# Mutations in a minibinder against an AMIN-like domain-containing protein

Target, an AMIN-like domain-containing protein: MKTNISGYFGLLTVLISLSNTTLAAPCTAYNTITKVTNTSIGNYDYVIFSIKKSSAPAYTVNSVTPPFYFDPSGNAVSVNGSAFKKIQFTGVEWMCSIPEVFQLPKIQIKDIKRTGQFEGVISYTVGYSNIPLTPPSQYITTYNYNAPGPLWKVVMKFKKN

Starting binder: MKYYSIVIAKNTDKGTKSKNFIVSKEDFKKFGKKDNKLDKEELYELVDIEEIPYEEAMKRLKQ

Backbone model:
Amino acid sequence: MKTNISGYFGLLTVLISLSNTTLAAPCTAYNTITKVTNTSIGNYDYVIFSIKKSSAPAYTVNSVTPPFYFDPSGNAVSVNGSAFKKIQFTGVEWMCSIPEVFQLPKIQIKDIKRTGQFEGVISYTVGYSNIPLTPPSQYITTYNYNAPGPLWKVVMKFKKN
Amino acid sequence: MKYYSIVIAKNTDKGTKSKNFIVSKEDFKKFGKKDNKLDKEELYELVDIEEIPYEEAMKRLKQ
Repeated sequence: MKTNISGYFGLLTVLISLSNTTLAAPCTAYNTITKVTNTSIGNYDYVIFSIKKSSAPAYTVNSVTPPFYFDPSGNAVSVNGSAFKKIQFTGVEWMCSIPEVFQLPKIQIKDIKRTGQFEGVISYTVGYSNIPLTPPSQYITTYNYNAPGPLWKVVMKFKKN
Repeated sequence: MKYYSIVIAKNTDKGTKSKNFIVSKEDFKKFGKKDNKLDKEELYELVDIEEIPYEEAMKRLKQ
């Protein structure tokens, strides 16, 4: 009869878990997304990126269609919605720990997922309800502003209805 | 009691102008209605929102 020392394996597992905590970049680091949030005000739903940079963030916004995969792992990323926009930041290397605070769904925005983080490029894919499903879409625009400090706000704006 | 800090901004020839509102949770419900300052005054756009503690809100409202 084998009596095994399960307690020792449990202790080793706990020690491994304690050594795996990472803060890859402090929220004070440059080229870092410090917060990603969403909100609804008036007739609009918004996604707000807060980015610590000395200059305006470079970004692109494109329509995309599923399936989605995380760059670089290739792991599938499920994004809820019927239409999708991908925002891609260049010259942004990191995000601070737990920068994402989403309350989902909103009326128009259904989902927000990070879909890439590789070599100074971070991307997010936003799923939304485009009803009616004809151009123009309920996505309006993306804009940016310089806030106090070396802080930038990049804001995606969607019409609720 | 919860409060929000809301920042709106616009571009001008001399740079970005911004306004900051400190609103209670109840006033926040009214902020985005038909009299929404985002659409009525000076073509400002939303650039930030943050929940702030009561004590911080009271300090800012005194100024």

Nothing was measured at the bench, so every structure and every effect on binding here is a computed prediction.

1. Following Val47 to Trp and Glu50 to Asp, both in the binder's third strand, the complex was predicted to be less stable. Val47 had rested against the target's Tyr145 and Lys153, while Glu50 only grazed its Lys35. The mutant could not be placed reliably on the target. Crowding by the large indole ring was a plausible cause, though this pair did not separate the mutations. The starting design remained the incumbent.

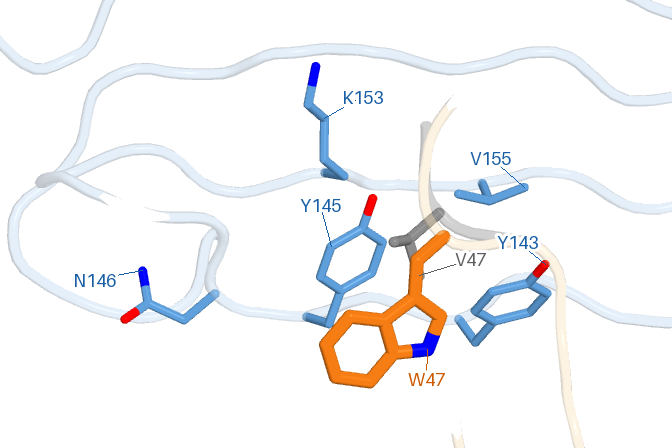
Binder Val47 to Trp, with the old side chain gray, the new one orange, and target residues including Tyr145, Lys153 and Val155 blue. Only one of the repeated predictions is pictured each time, with dashes for its possible hydrogen bonds; the description keeps to bonds found in a majority of the models.

2. For Asp39 to Ser, the predicted verdict was neutral. Neither side chain at this position in the binder's first helix kept a contact with the target, so removing the charge apparently cost little in this design. The incumbent stayed.

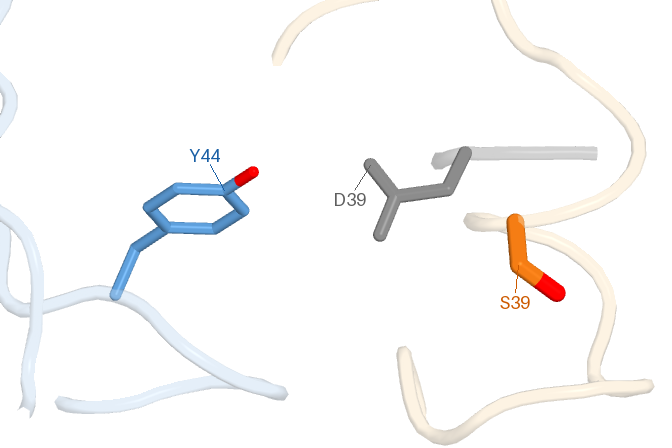
Binder Asp39 to Ser, shown with target Tyr44.

3. Summed up briefly, the prediction for Ala9 to Ile with Asp39 to Glu was far worse. Ala9, in the binder's first strand, had lain against target Tyr145 and made a backbone hydrogen bond to it, whereas Asp39 had no lasting partner. No dependable binding arrangement emerged. A branched side chain may have kept the backbone from approaching closely, but Ile9 was never tried alone. Both mutations were dropped.

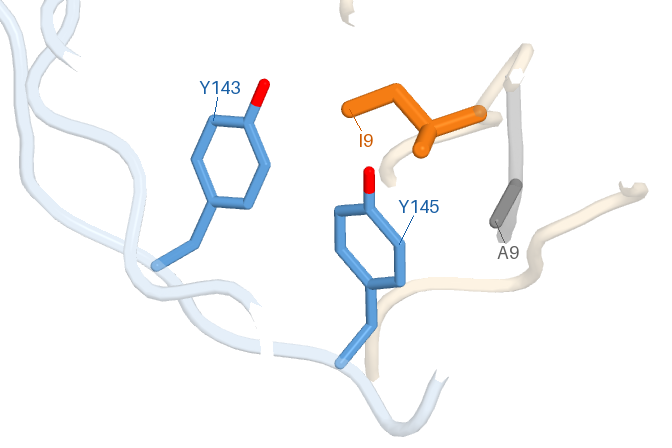
Binder Ala9 to Ile, shown with target Tyr143 and Tyr145.

4. Asp39 to Phe, set against the incumbent, was computed to be about equivalent. The aromatic ring found no steady hold on the target, just as the carboxylate had found none, and it was not kept.

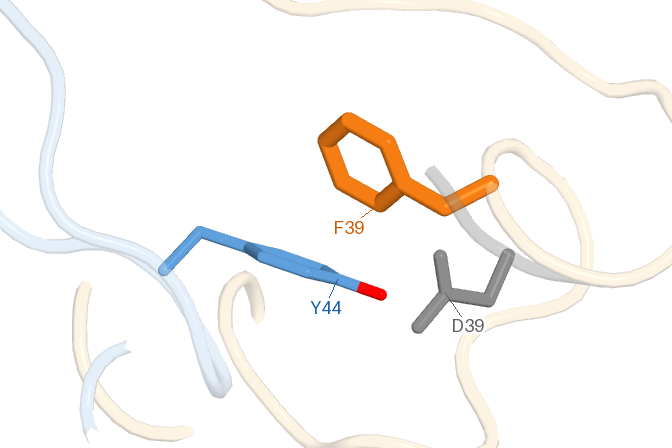
Binder Asp39 to Phe, shown with target Tyr44.

5. Following Asn11 to Lys, the modelled complex was more stable. This first-strand asparagine had only brushed target Tyr145. Lysine lay against that ring and hydrogen-bonded to the backbone of target Asn144, probably because its longer chain offered both a nonpolar stem and a far-reaching donor. Binder Glu45 also traded its salt bridge with target Lys157 for packing and a hydrogen bond with Tyr145. This mutant became the incumbent.

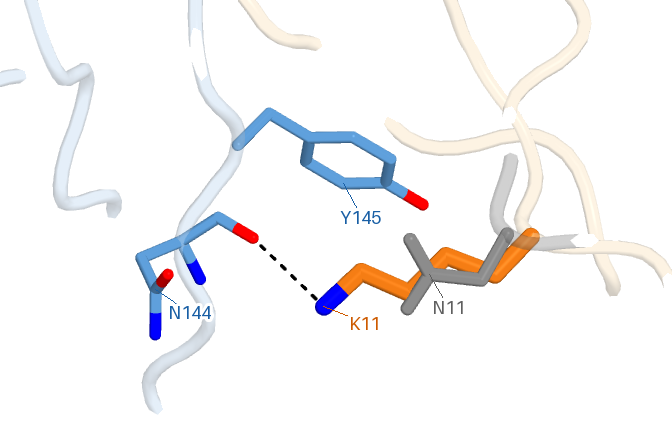
Binder Asn11 to Lys, shown with target Asn144 and Tyr145.

6. For Leu43 to Phe with Glu50 to Lys, the predicted verdict was a loss. Binder position 43, in a loop, had no persistent target contact before or after, and position 50 still only skimmed target Lys35. The contacts did not explain the result, although repulsion between the lysines was conceivable. Neither mutation was retained.

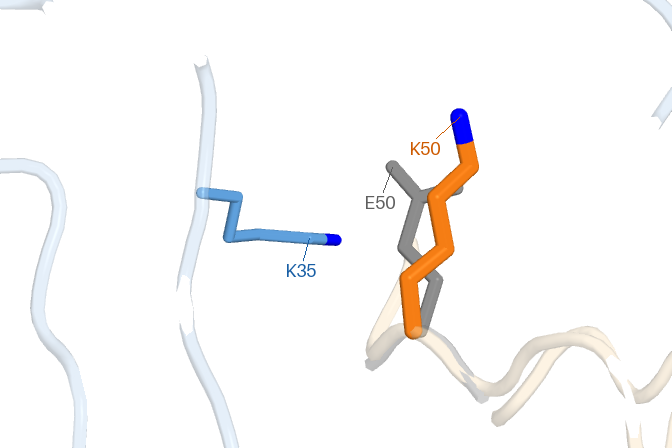
Binder Glu50 to Lys, shown with target Lys35.

7. In short, Val47 to Trp on its own was predicted to be far worse. Valine's fit against target Tyr145 and Lys153 gave way to a complex with no trustworthy geometry. Tryptophan was thus enough to do the damage, most likely by being too bulky for this site. The incumbent kept Val47.

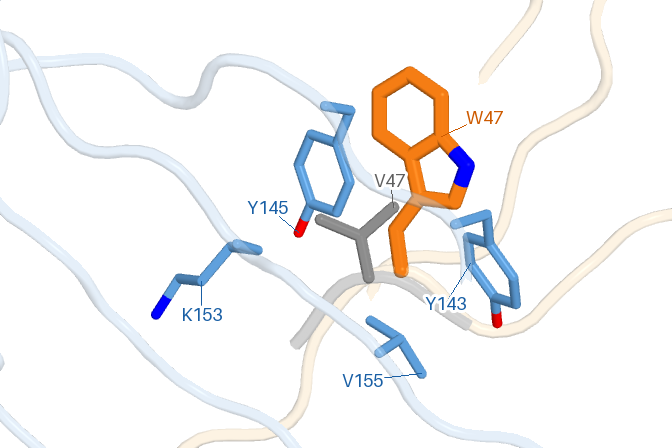
Binder Val47 to Trp, shown with target Tyr143, Tyr145, Lys153 and Val155.

8. Phe28 to Met with Glu45 to Asp, compared with the incumbent, was computed to be better. In the binder's helix, Met28 leaned on target Ile41 as phenylalanine had. In its third strand, Asp45 preserved the packing against target Tyr143 and Tyr145 and the hydrogen bond to Tyr145. The unchanged partners left the gain unexplained; a more pliable hydrophobic chain or a shorter acid might have fitted more easily. Both mutations were carried forward.

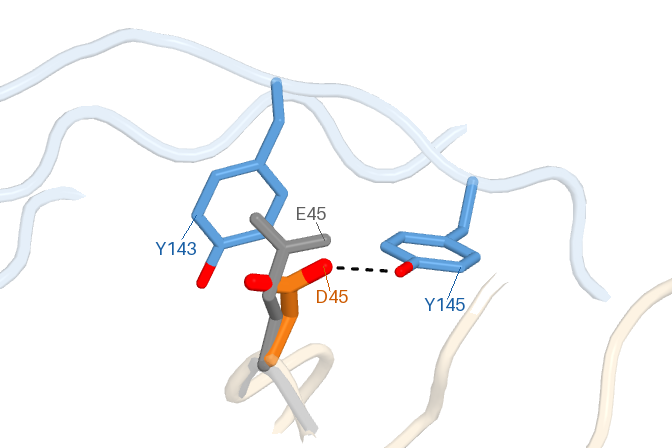
Binder Glu45 to Asp, shown with target Tyr143 and Tyr145.

9. Following Asp35 to Leu, the complex was predicted to be far more stable. Aspartate at this helix position had made no steady contact, but leucine settled against target Ile41, a nonpolar side chain better matched by hydrocarbon than by charge. The neighbouring binder residue, Asn36, gained packing against target Gly42 and hydrogen bonds to the backbone and side chain of target Asn43. Leucine seemed to have seated the helix against that loop, and this mutant became the incumbent.

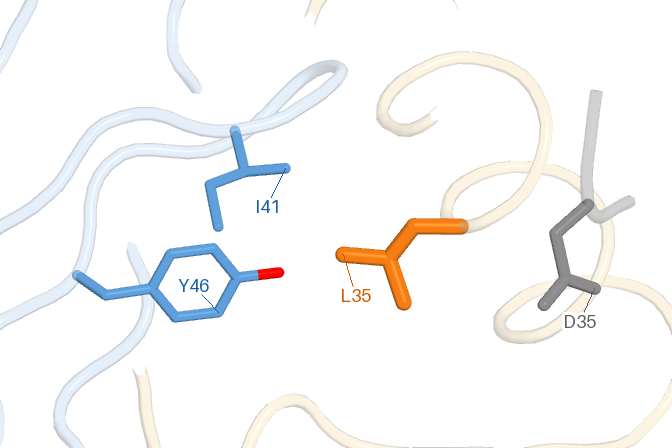
Binder Asp35 to Leu, with the old binder laid onto the new pose, shown with target Ile41 and Tyr46.

10. For Asp39 to Ser with Val47 to Leu, the computed verdict was a loss. By now binder Asp39 formed a salt bridge with target Lys157, which serine scarcely reached. Leu47 kept valine's partners. Binder Asp45 let go of target Tyr145, instead hydrogen-bonding to the target's Tyr46 and Tyr143 and touching its Lys157. The missing salt bridge was a plausible cause, since the neutral serine of mutant 2 had none to break. The incumbent stood.

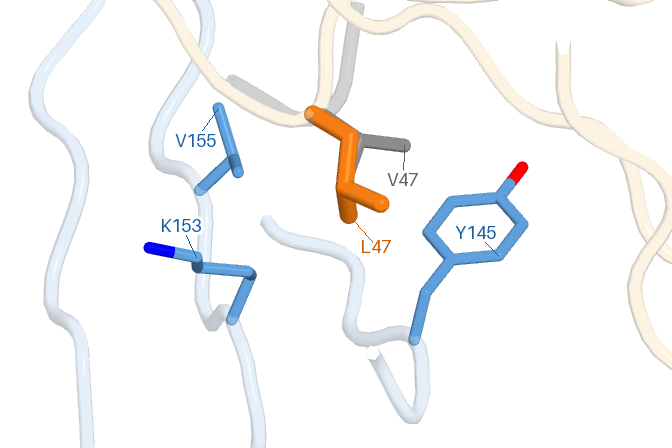
Binder Val47 to Leu, shown with target Tyr145, Lys153 and Val155.

11. Put briefly, the prediction for Lys10 to Tyr with Asn36 to Ser was far worse. In the binder's first strand, Tyr10 lost lysine's faint contact with target Tyr145. Ser36 kept a hydrogen bond to target Asn43 but lost the bond to its backbone and the packing along the loop. Binder Ala9 lost its backbone bond to Tyr145, and binder Lys11 disengaged from target Asn144 and Tyr145. New contacts from binder Asp39 to target Asn43 and Tyr44 evidently did not compensate. Neither mutation could be singled out, and both were dropped.

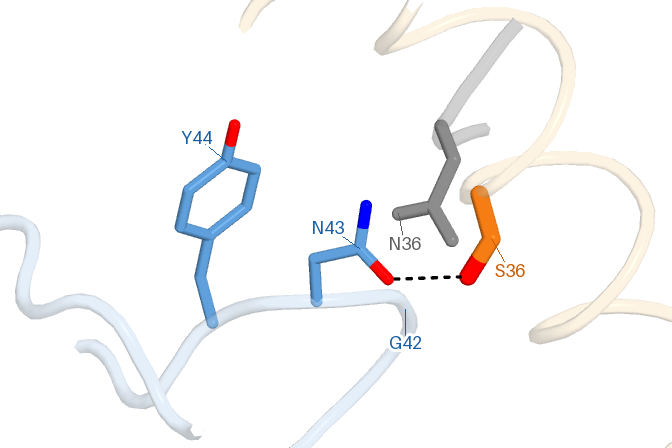
Binder Asn36 to Ser, shown with target Gly42, Asn43 and Tyr44.

12. Asn36 to Asp, weighed against the incumbent, was predicted to be roughly equivalent. Aspartate reproduced the packing against target Gly42 and Asn43 and the hydrogen bonds to Asn43. Shape and an accepting oxygen therefore seemed to matter more than charge. The binder kept Asn36.

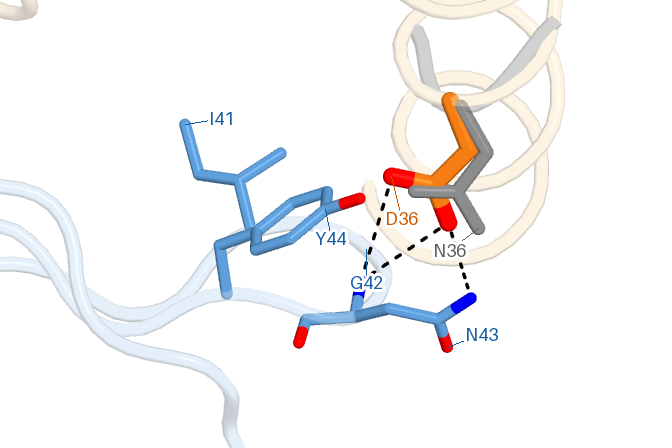
Binder Asn36 to Asp, shown with target Ile41, Gly42, Asn43 and Tyr44.

13. Following Val47 to Leu alone, the modelled complex was about equally stable. Leucine met target Tyr145 and Lys153 as valine did, so a slightly larger aliphatic group was tolerated. This pointed to Ser39, alone or in combination, as the liability in mutant 10. The incumbent was unchanged.

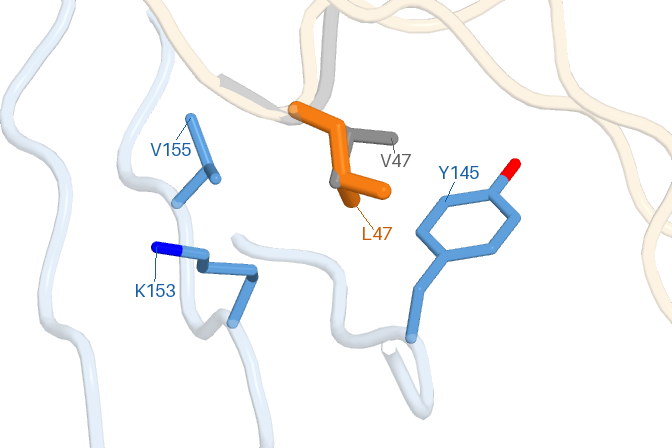
Binder Val47 to Leu, shown with target Tyr145, Lys153 and Val155.

14. For Asp39 to Glu, the predicted verdict was neutral. The longer acid held the salt bridge with target Lys157 and added packing against target Tyr44 and a hydrogen bond to target Tyr46. The cost of ordering a more flexible chain may have offset those additions. Asp39 stayed.

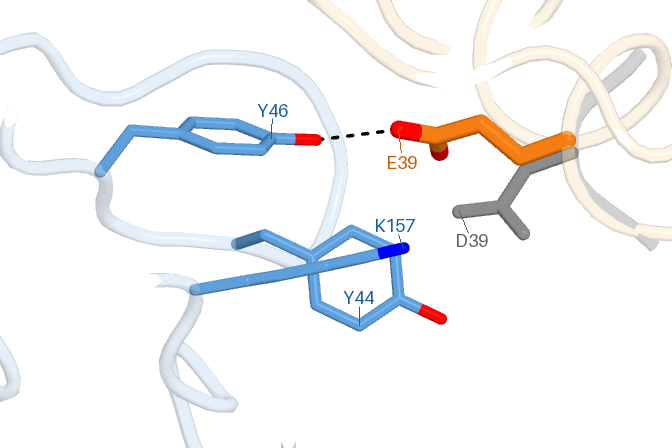
Binder Asp39 to Glu, shown with target Tyr44, Tyr46 and Lys157.

15. In a word, the prediction for Lys11 to Ser with Asp45 to Ile was worse. Serine lost lysine's hold on target Asn144 and Tyr145, while isoleucine touched target Tyr143 but no longer Tyr145. Also gone were binder Ala9's backbone bond and the packing of binder Met28 and Val47 against target Ile41 and Lys153, respectively. A new salt bridge joined binder Glu50 to target Lys35. Either mutation could have weakened the grip around Tyr145, and neither was kept.

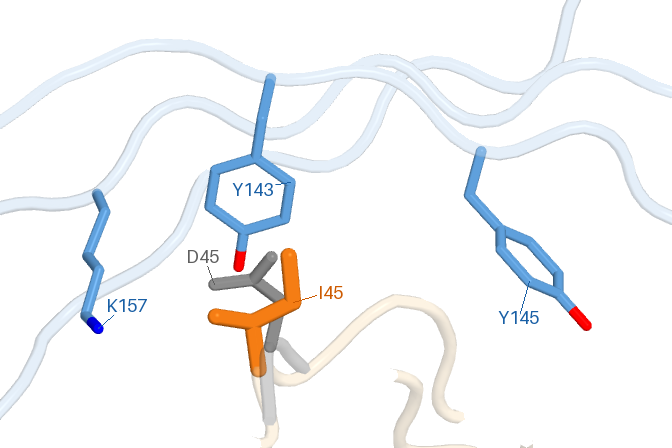
Binder Asp45 to Ile, shown with target Tyr143, Tyr145 and Lys157.

16. Ile8 to Val, relative to the incumbent, was computed to be about equivalent. Neither residue at this first-strand position engaged the target steadily. Binder Asp39 picked up packing and a hydrogen bond with target Tyr44, while binder Met28 slipped off target Ile41. The mutation was not adopted.

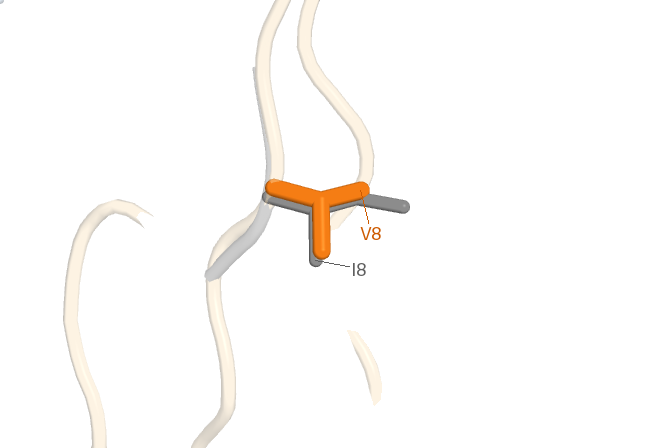
Binder Ile8 to Val, with no target residue near enough to be drawn.

17. Following Asp45 to Ile alone, the complex was predicted to be less stable. Isoleucine still met target Tyr143 but lost both the packing and the hydrogen bond with target Tyr145. On the binder, Ala9 also lost its backbone bond, Lys11 its packing against Tyr145, and Val47 its contact with target Lys153. The acid therefore appeared to help align its neighbours through a bond that a hydrocarbon side chain could not make. Asp45 was retained.

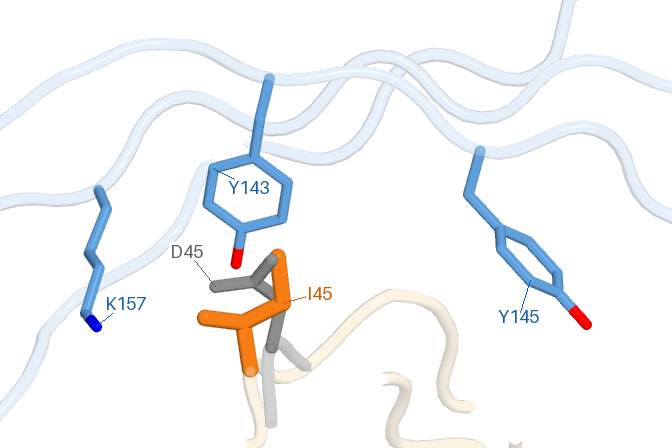
Binder Asp45 to Ile, shown with target Tyr143, Tyr145 and Lys157.

18. For Asp48 to Tyr, the computed verdict was neutral. This third-strand position gave up its salt bridge with target Lys153 but still lay against that side chain, so the ring's broader surface may have made up for the charge. Binder Asp39 gained contact with target Tyr44, and binder Met28 left target Ile41. The incumbent stood.

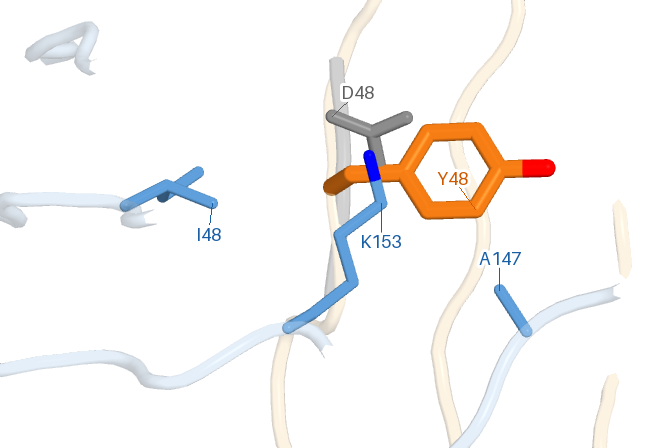
Binder Asp48 to Tyr, shown with target Ile48, Ala147 and Lys153.

The best design overall was mutant 9, which carried Asn11 to Lys, Phe28 to Met, Asp35 to Leu and Glu45 to Asp. It was predicted to be far better than the start, and its interface was modelled with confidence.

Final binder: MKYYSIVIAKKTDKGTKSKNFIVSKEDMKKFGKKLNKLDKEELYDLVDIEEIPYEEAMKRLKQ

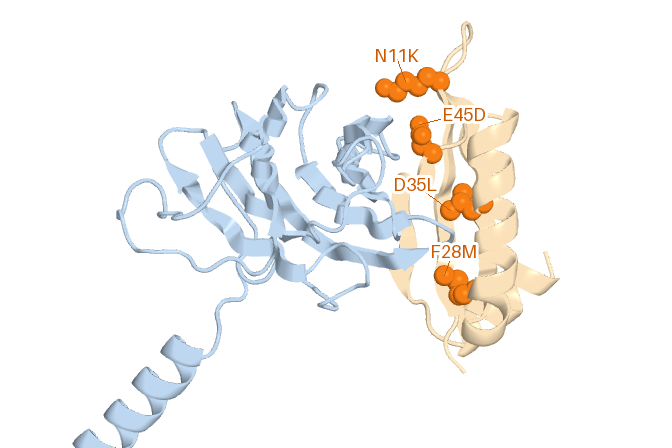
The whole final complex, with the target pale blue, the binder pale orange, and side chains that differ from the start as orange spheres.

The predictions favored a binder whose strands gathered around target Tyr143 and Tyr145. Binder Ala9 and Leu46 supplied backbone hydrogen bonds there, supported by a long donor, lysine, at position 11, an acid at 45, and a modest aliphatic residue, valine or leucine, at 47. Binder Thr16 and Ile49 rested on target Tyr145 and Thr39, respectively, but were never varied, and position 48 accepted aspartate or tyrosine beside target Lys153.

Along the binder's helix, the predictions favored nonpolar side chains at 28 and especially 35 against target Ile41, asparagine or aspartate at 36 for the target's Gly42 and Asn43, and probably an acid at 39 once target Lys157 was within reach. They argued directly against tryptophan at 47, isoleucine at 45 and aspartate at 35. Isoleucine at 9, tyrosine at 10, serine at 11 or 36, phenylalanine at 43 and lysine at 50 were also suspect, though each was seen only alongside another mutation.